# Side-chain replacements in a nanobody against a GYD domain-containing protein

The target is a GYD domain-containing protein from Chloroflexota: MARYLATIEGTTEAFRGFIQNPENRQTANQPLFNSLGFDIEHYWFGVGETNIYLVFTTADDDADTQALVMAVCASGIVHSMKVSRIMTAEEGVVAMKRAAAIVYSAPGNS

The starting nanobody binder, numbered sequentially along its chain: QVQLVESGGALVQPGGSLRLSCAASGFSIAIYNMRWYRQAPGKEREWVAAIGVLFGMKTYEDSVKGRFTISRDDARNTVYLQMNSLKPEDTAVYYCAAAPFNRRRDDYSEDTEAHWGQGTQVTVSS

Modelled complex:
């Protein structure tokens, strides 16, 4: 399972849409995301800014996620969509243990 | 089969109200921007209203603003047009259409529509 953080800067029209039809946008967009193979875990509005932050998951990784980014941008409703792959703190422990096991040669070491 | 089926068209008096429905079958409206068009006798088909999927933005042609309200119910796979304060010039065949959300939502040319309904007649007359 892959997890992503999306940072989305909405257009003026996006915010006009929120005001015209106030509703929980995570609930409203979940069918779209599910139909594309994604599940929204979090949907946050940046306080005092125009960014929207999503955390979503998928079973398939890079191509599906890149296609989502391309499709959302092609809609014209967002200025930008930046996506970063993220891991939980528990998954980070696995990465830390593997880092500790990395062996390399450097000047002054044997 | 992929279909959009409009219903609710009727004869109404000026000042009356009417609610149109557009039910989709064979596909999900969850990935589409949904739109209503109308064609009056002897005129070209014109855009009336649209509702976006990503952020729920509703847009209206100027002559219907404040009188018509578009809405969607993705769970029921249905789009609605609530028409209030109807006027004789609202007489037309009303069409529902679906445009993919990855197309420009502000492009109302008929060429961008993936699916069309067959229309429902609305007549406003005393």
């Amino acid at each position: 399972m892959a997890r992503y953080l999306a940072t989305i800067e909405g257009t003026t029209e996006a915010f006009r849409g929120f005001i015209q039809n106030p509703e929980n946008r995570q609930t409203a967009n979940q069918p779209l995301f599910n139909s594309l193979g994604f599940d929204i875990e979090h949907y946050w509005f940046g306080v005092g800014e125009t960014n929207i932050y999503l955390v979503f998951t998928t079973a398939d990784d890079d191509a599906d996620t890149q296609a989502l980014v391309m499709a959302v941008c092609a809609s014209g409703i967002v200025h930008s969509m930046k996506v970063s792959r993220i891991m939980t703190a528990e998954e980070g422990v696995v990465a830390m243990k593997r880092a500790a096991a990395i062996v390399y040669s450097a000047p002054g070491n044997s | 089969q992929v279909q959009l089926v409009e219903s609710g068209g009727a004869l109404v008096q000026p000042g009356g109200s009417l609610r149109l429905s557009c039910a989709a079958s064979g596909f999900s409206i969850a990935i589409y921007n949904m739109r209503w068009y109308r064609q009056a006798p002897g005129k070209e088909r014109e855009w009336v209203a649209a509702i976006g999927v990503l952020f729920g933005m509703k847009t209206y042609e100027d002559s219907v603003k404040g009188r018509f309200t578009i809405s969607r119910d993705d769970a029921r796979n249905t789009v609605y047009l609530q028409m209030n304060s109807l006027k004789p010039e609202d007489t037309a065949v009303y069409y529902c259409a679906a445009a993919p959300f990855n197309r420009r939502r502000d492009d109302y040319s008929e060429d961008t529509e993936a699916h069309w309904g067959q229309g429902t007649q609305v007549t406003v007359s005393s």

Every structure and effect on binding described here comes from a prediction model, not from a laboratory test.

1. Problem: The first design changes the binder's phenylalanine 55 to tyrosine and arginine 105 to serine. In binding loop CDR2, Phe55 nestles among target Ala14, Phe18, Ile52, Ile77 and Val78; in CDR3, Arg105 touches target Ile77 and forms a salt bridge with Glu13. What would you anticipate for binding? Solution: A large predicted decline, with no reliable placement on the target. Burying a hydroxyl among nonpolar residues may be costly, though either replacement could be responsible. The starting binder remains the parent sequence.

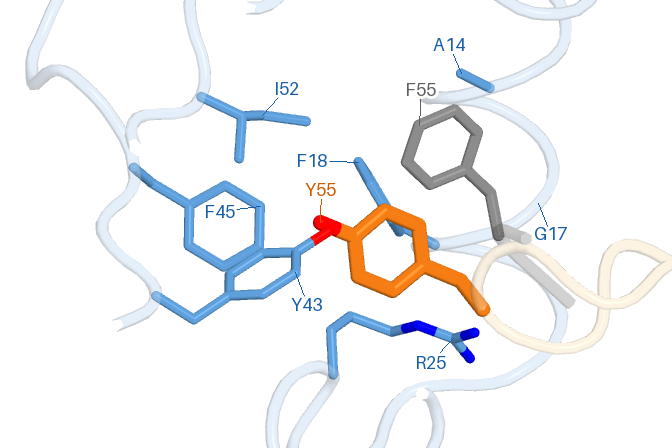
Phenylalanine 55 to tyrosine, overlaid on the parent pose near target Ala14, Phe18 and Ile52, with the old side chain gray, the new one orange and target residues blue. Here and below, any dashes link polar atoms that lie close in one sampled model; some don't hold up in repeat predictions, and the text doesn't count them.

2. Problem: This design changes isoleucine 31 to phenylalanine and glycine 56 to leucine. Ile31, in CDR1, rests against target Leu32, while Gly56, in CDR2, grazes target Gly17, Asn21 and Arg25. Which should bind more tightly, variant or parent? Solution: The parent sequence, by a wide predicted margin. The variant finds no convincing pose. Both replacements add bulk, so crowding at either position is plausible.

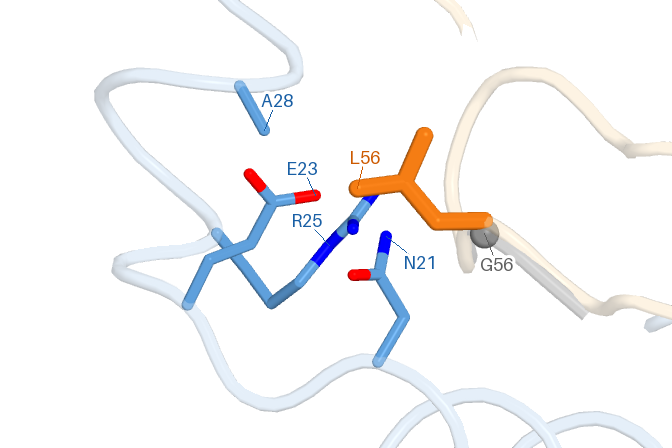
Glycine 56 to leucine, overlaid on the parent pose near target Asn21, Glu23 and Arg25.

3. Problem: Next come alanine 30 to valine and leucine 54 to lysine. Ala30, in CDR1, touches target Pro31. Leu54, in CDR2, lies against target Val72 and Ile77, and its backbone hydrogen-bonds to Arg25 and Asn29. What is the expected affinity change? Solution: A large decrease, and the modelled complex becomes uncertain. Lysine's charge probably suits that greasy patch poorly, although Val30 may contribute.

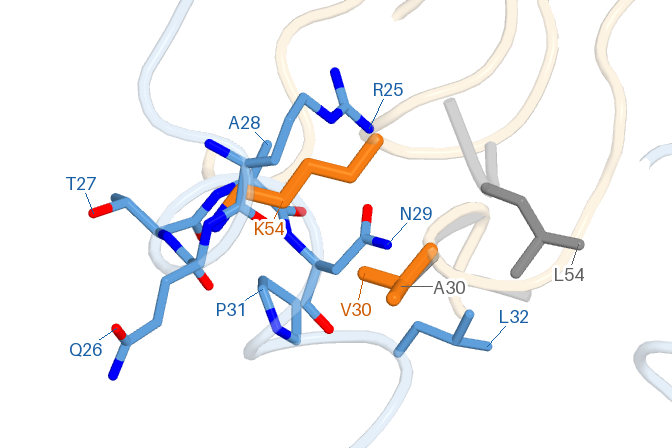
Leucine 54 to lysine and alanine 30 to valine, overlaid on the parent pose near target Arg25, Asn29 and Pro31.

4. Problem: In CDR2, the design changes methionine 57 to lysine and lysine 58 to tyrosine. Met57 touches target Glu13 and Gly17; Lys58 touches target Asn21 and bonds through its backbone to Gln20. Is predicted binding lower or higher? Solution: Much lower. Without a trustworthy pose, there are no contacts to explain the loss or separate the two replacements.

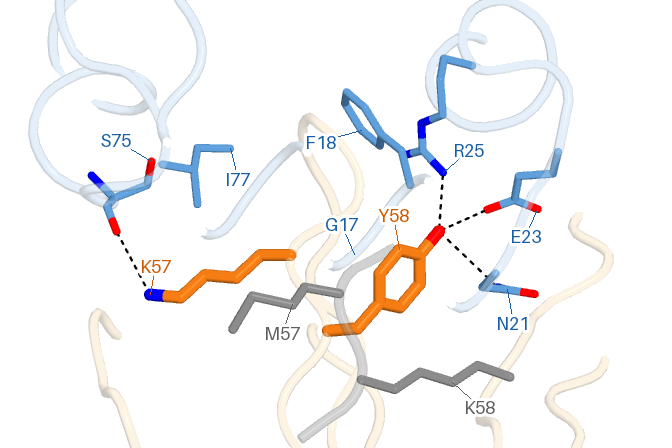
Methionine 57 to lysine and lysine 58 to tyrosine, with target Gly17, Phe18 and Asn21.

5. Problem: Suppose you change arginine 103 to valine, at a CDR3 position that only brushes target Ala74 and Ser75. What outcome would you anticipate? Solution: A predicted improvement, making this the new parent sequence. Val103 merely skims target Ser75, and binder Leu54 loses its contact with target Val72, so the contacts do not explain the gain. Perhaps a long, charged side chain without a partner is a liability here.

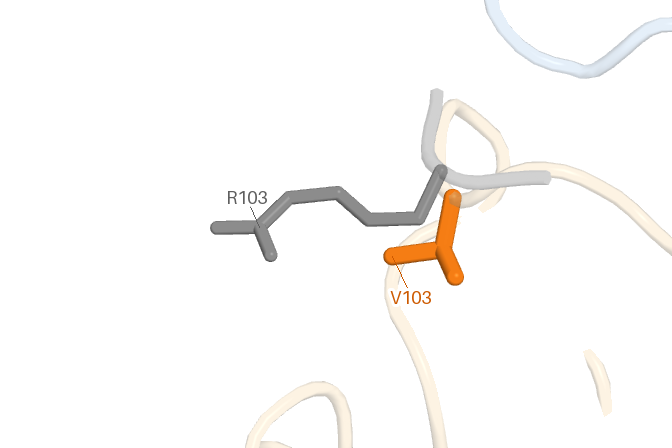
Arginine 103 to valine, with no target residue near enough to draw.

6. Problem: This design pairs isoleucine 31 to valine with arginine 105 to isoleucine. Ile31 touches target Leu32. Arg105 now lies against target Glu13, Gly76 and Ile77, with a salt bridge to Glu13 and hydrogen bonds to the Ser75 and Gly76 backbones. Does variant or parent bind more tightly? Solution: Neither; they are predicted to be about equivalent, and the parent sequence stays. Val31 still reaches target Leu32, while Ile105 only grazes target Ser75. Arginine's polar contacts may be worth little overall, unless Val31 offsets their loss.

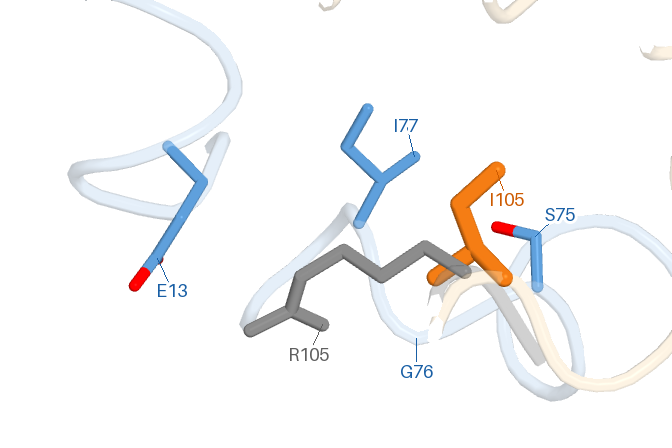
Arginine 105 to isoleucine, beside target Glu13, Ser75, Gly76 and Ile77.

7. Problem: The replacement is valine 53 to asparagine, in CDR2, where the valine's backbone hydrogen-bonds to target Arg25. How is affinity expected to change? Solution: It decreases in the prediction. Asn53 loses that bond and sits only loosely by target Arg25, Asn29 and Leu32. Binder Ile31 and Leu54 gain contacts with target Leu36 and Val72, respectively, without making up the difference. Valine's branched side chain may help hold the loop in shape.

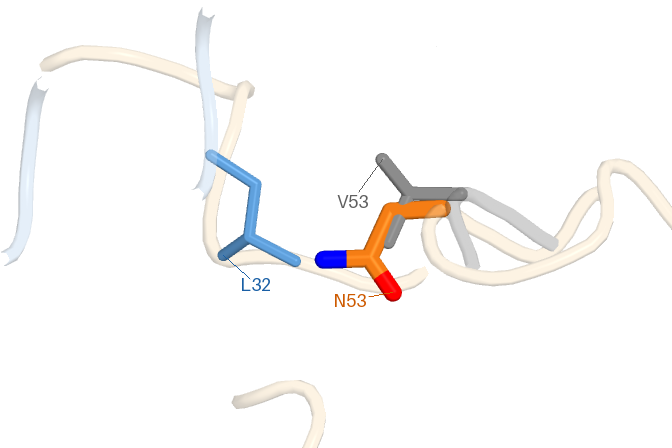
Valine 53 to asparagine, beside target Leu32.

8. Problem: Now take arginine 105 to tyrosine. The arginine spans target Glu13, Ser75, Gly76 and Ile77, pairing its charge with Glu13. Is modelled binding lower or higher afterward? Solution: Higher, and Tyr105 joins Val103 in the parent sequence. Tyrosine gives up the salt bridge and the hydrogen bond to target Gly76, but still covers Glu13, Gly76 and Ile77 and keeps the backbone bond to Ser75. Binder Val53 and Leu54 regain contact with target Leu32 and Val72, respectively. A rigid ring may cover this surface at less cost than a flexible, charged chain.

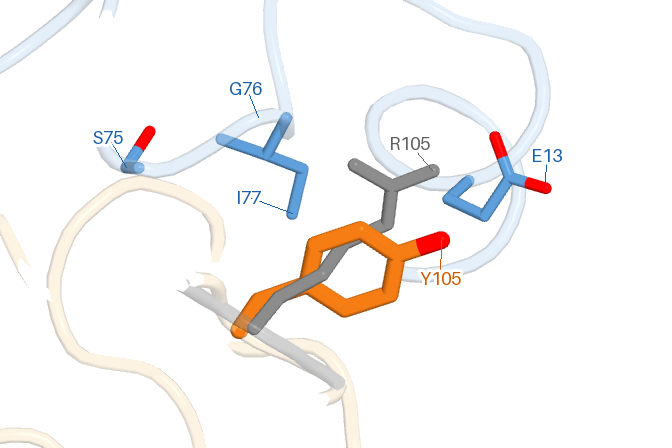
Arginine 105 to tyrosine, with target Glu13, Ser75, Gly76 and Ile77.

9. Problem: The design changes glycine 56 to glutamine and methionine 57 to lysine. Gly56 lightly brushes target Gly17, Asn21 and Arg25; Met57 rests on target Glu13, Gly17 and Ile77. What would you anticipate? Solution: A steep predicted decline. Gln56 hydrogen-bonds to target Asn21 and Glu23, and Lys57 touches target Arg16 and Gly17 and forms a salt bridge with Glu13. However, Lys57 misses target Ile77, and binder Val53 loses its hold on target Arg25 and Leu32. The new polar contacts apparently cannot pay for disturbing the loop's fit.

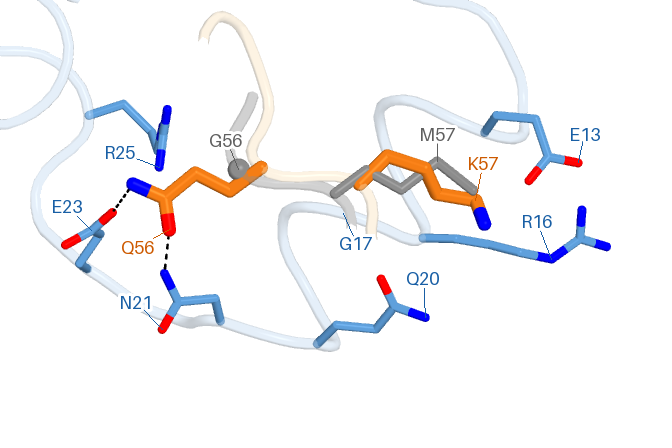
Glycine 56 to glutamine and methionine 57 to lysine, near target Glu13, Arg16, Asn21 and Glu23.

10. Problem: Here the replacements are isoleucine 31 to tyrosine and tyrosine 105 to leucine. Ile31 meets target Leu32 and Leu36; Tyr105 covers target Glu13, Gly76 and Ile77 and bonds to Ser75. Which is the tighter binder, variant or parent? Solution: The parent sequence, according to the model. Tyr31 reaches target Pro31, Leu32 and Ser35, but Leu105 only skims target Ser75. Binder Arg104 settles against target Ser75 and Gly76, while binder Val53 and Met57 lose some packing. Losing the ring at 105 is a plausible cause, though it is not isolated here.

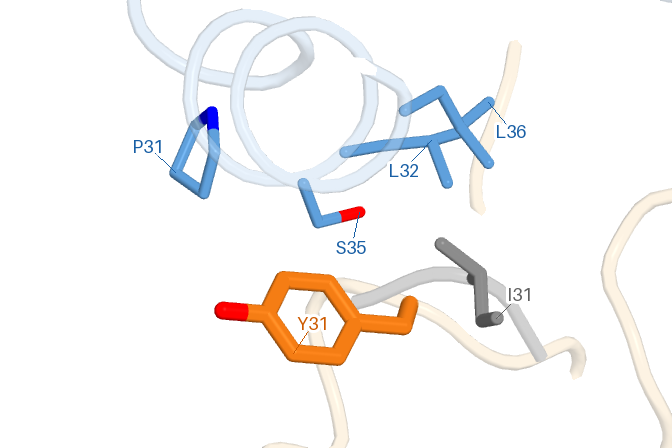
Isoleucine 31 to tyrosine, near target Pro31, Leu32, Ser35 and Leu36.

11. Problem: This design changes only tyrosine 105 to valine, replacing the ring that lies over target Glu13, Gly76 and Ile77. What is the expected affinity change? Solution: A decrease. Val105 makes no lasting contact, and binder Met57 slips off target Gly17 and Ile77, although binder Arg104 gains a hydrogen bond to the target's Gly76 backbone. Valine seems too short, suggesting that this position needs reach as well as a nonpolar surface.

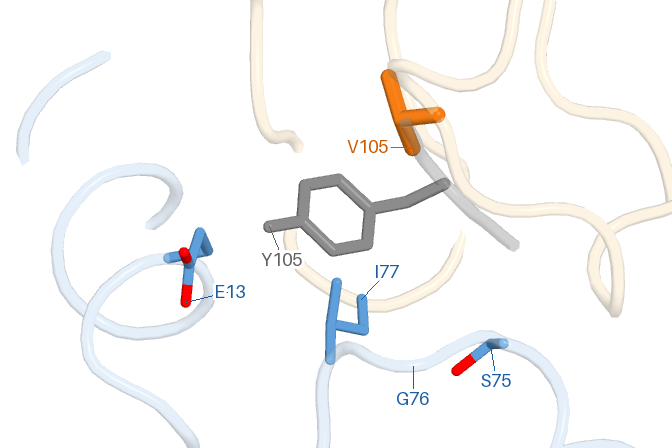
Tyrosine 105 to valine, with target Glu13, Ser75, Gly76 and Ile77.

12. Problem: In CDR3, the design changes asparagine 102 to isoleucine. The asparagine sits against target Ala71. Is computed binding lower or higher? Solution: Lower. Ile102 touches the same alanine, so the contacts offer no explanation. Asparagine tolerates backbone shapes that isoleucine resists, which might matter in this loop.

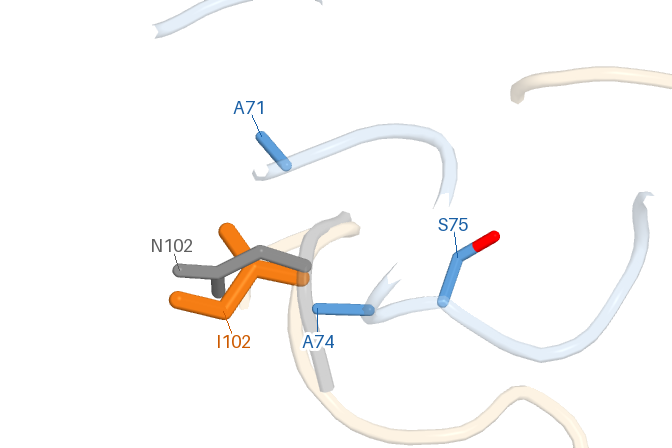
Asparagine 102 to isoleucine, near target Ala71, Ala74 and Ser75.

13. Problem: Suppose you try leucine 54 to tryptophan. Leu54 touches target Val72 and Ile77, with backbone bonds to Arg25 and Asn29. What do you anticipate? Solution: A predicted decline. Trp54 keeps those interactions and also reaches target Leu32 and Leu68. Yet binder Val53, Met57 and Phe101 lose contact with target Leu32, Ile77 and Val72, respectively. The large ring probably makes room for itself at its neighbors' expense.

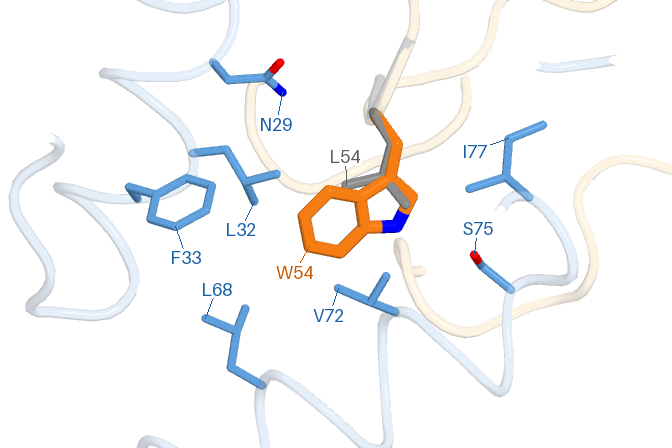
Leucine 54 to tryptophan, among target Leu32, Leu68, Val72 and Ile77.

14. Problem: This design combines leucine 54 to threonine with phenylalanine 55 to tyrosine. Together, the original residues cover a nonpolar target patch including Ala14, Phe18, Val72, Ile77 and Val78. Which should bind more tightly, variant or parent? Solution: The parent sequence is predicted to be far ahead, and the variant cannot be placed reliably. Both replacements bring hydroxyls to a greasy surface, a likely penalty, though their shares are unknown.

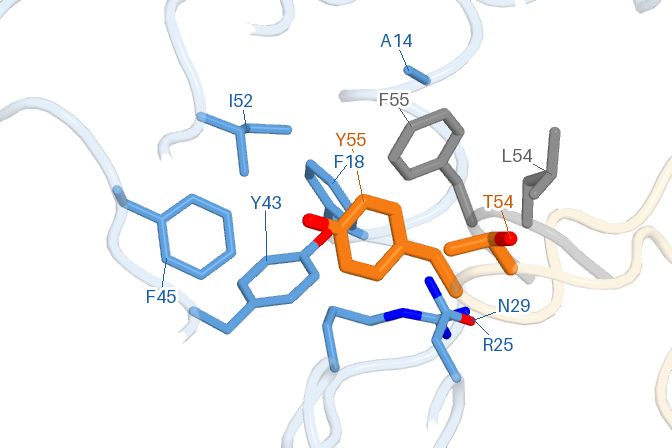
Leucine 54 to threonine and phenylalanine 55 to tyrosine, overlaid on the parent pose near target Ala14, Phe18 and Asn29.

15. Problem: The replacement is arginine 104 to lysine, at a CDR3 position in glancing contact with target Ala74, Ser75 and Gly76. What affinity change is expected? Solution: None to speak of, so the parent sequence keeps its arginine. Lys104 brushes target Ala74 and Ser75, and binder Tyr105 gains a hydrogen bond to target Glu13. Exchanging positive side chains at the rim seems to matter little.

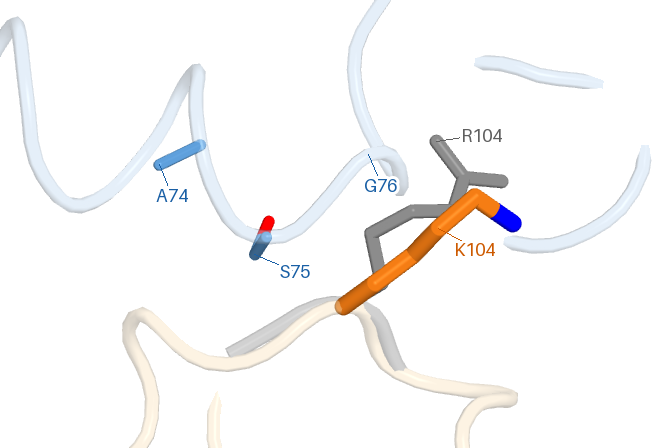
Arginine 104 to lysine, near target Ala74, Ser75 and Gly76.

16. Problem: The design changes methionine 57 to leucine and lysine 58 to glutamate. Met57 lies on target Glu13, Gly17 and Ile77; Lys58 touches target Asn21 and bonds through its backbone to Gln20. Is predicted binding lower or higher? Solution: Higher, and both replacements enter the parent sequence. Leu57 keeps methionine's contacts and adds target Arg16. Glu58 retains the backbone bond, leans against target Gln20 and hydrogen-bonds to Asn21. The backbone of binder Gly56 also bonds to that asparagine, though binder Leu54 loses target Val72. A closer fit along this stretch may explain the gain, but neither replacement can be credited alone.

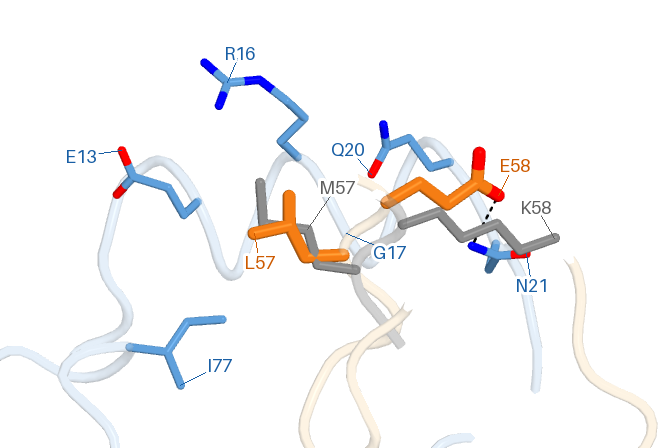
Methionine 57 to leucine and lysine 58 to glutamate, with target Glu13, Arg16, Gln20 and Asn21.

17. Problem: Consider phenylalanine 55 to glutamate with valine 103 to phenylalanine. Phe55 sits among target Ala14, Phe18, Ile77 and Val78, sharing a backbone hydrogen bond with Phe18; Val103 grazes target Ala74 and Ser75. What outcome would you anticipate? Solution: A large predicted decline, with no dependable pose. Putting a charge into the nonpolar pocket is the likelier cause, although Phe103 may add to it.

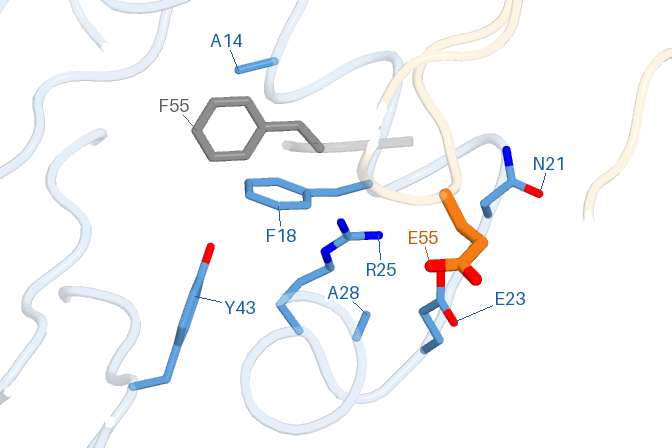
Phenylalanine 55 to glutamate, overlaid on the parent pose near target Ala14, Phe18 and Arg25.

The best design carries Leu57, Glu58, Val103 and Tyr105. Its interface is modelled with confidence, and it is predicted to bind far better than the starting binder.

Its sequence: QVQLVESGGALVQPGGSLRLSCAASGFSIAIYNMRWYRQAPGKEREWVAAIGVLFGLETYEDSVKGRFTISRDDARNTVYLQMNSLKPEDTAVYYCAAAPFNVRYDDYSEDTEAHWGQGTQVTVSS

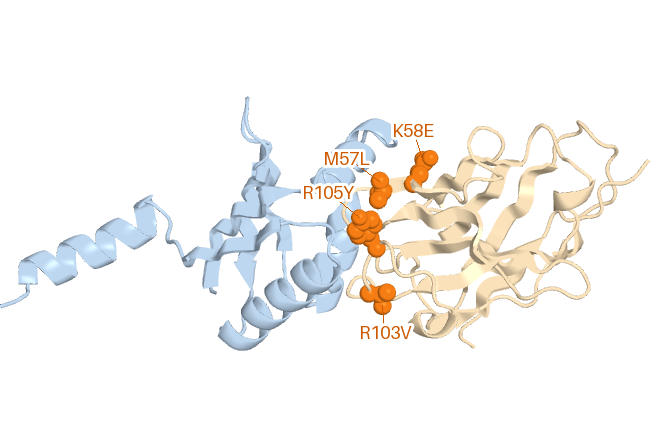
The whole final complex, with the target pale blue, the binder pale orange and the side chains that differ from the start as orange spheres.

What does this target want from a binder? The predictions favor a nonpolar core of well-sized side chains. Binder Phe55 sits against target Ala14, Phe18, Ile77 and Val78, with binder Leu54 beside it. Binder Phe101, never varied, covers target Leu32, Leu36, Ala71 and Val72, while binder Ala30 and Ile31 meet target Pro31 and Leu32. Backbone hydrogen bonds from binder Val53, Leu54 and Gly56 fasten CDR2 in place.

Around that core, the predictions favor tyrosine at binder position 105 over arginine or valine, valine over arginine at 103, and asparagine over isoleucine at 102. They also favor nonpolar Leu57 paired with hydrogen-bonding Glu58, and accept either arginine or lysine at 104.

They discourage tryptophan at 54 and asparagine at 53. Designs with polar or charged residues at 54 or 55, a larger residue at 56, or lysine at 57 fare worst, though each of these comes with a second replacement. An extra salt bridge or a bigger ring brings no predicted benefit in the designs where several neighboring contacts give way.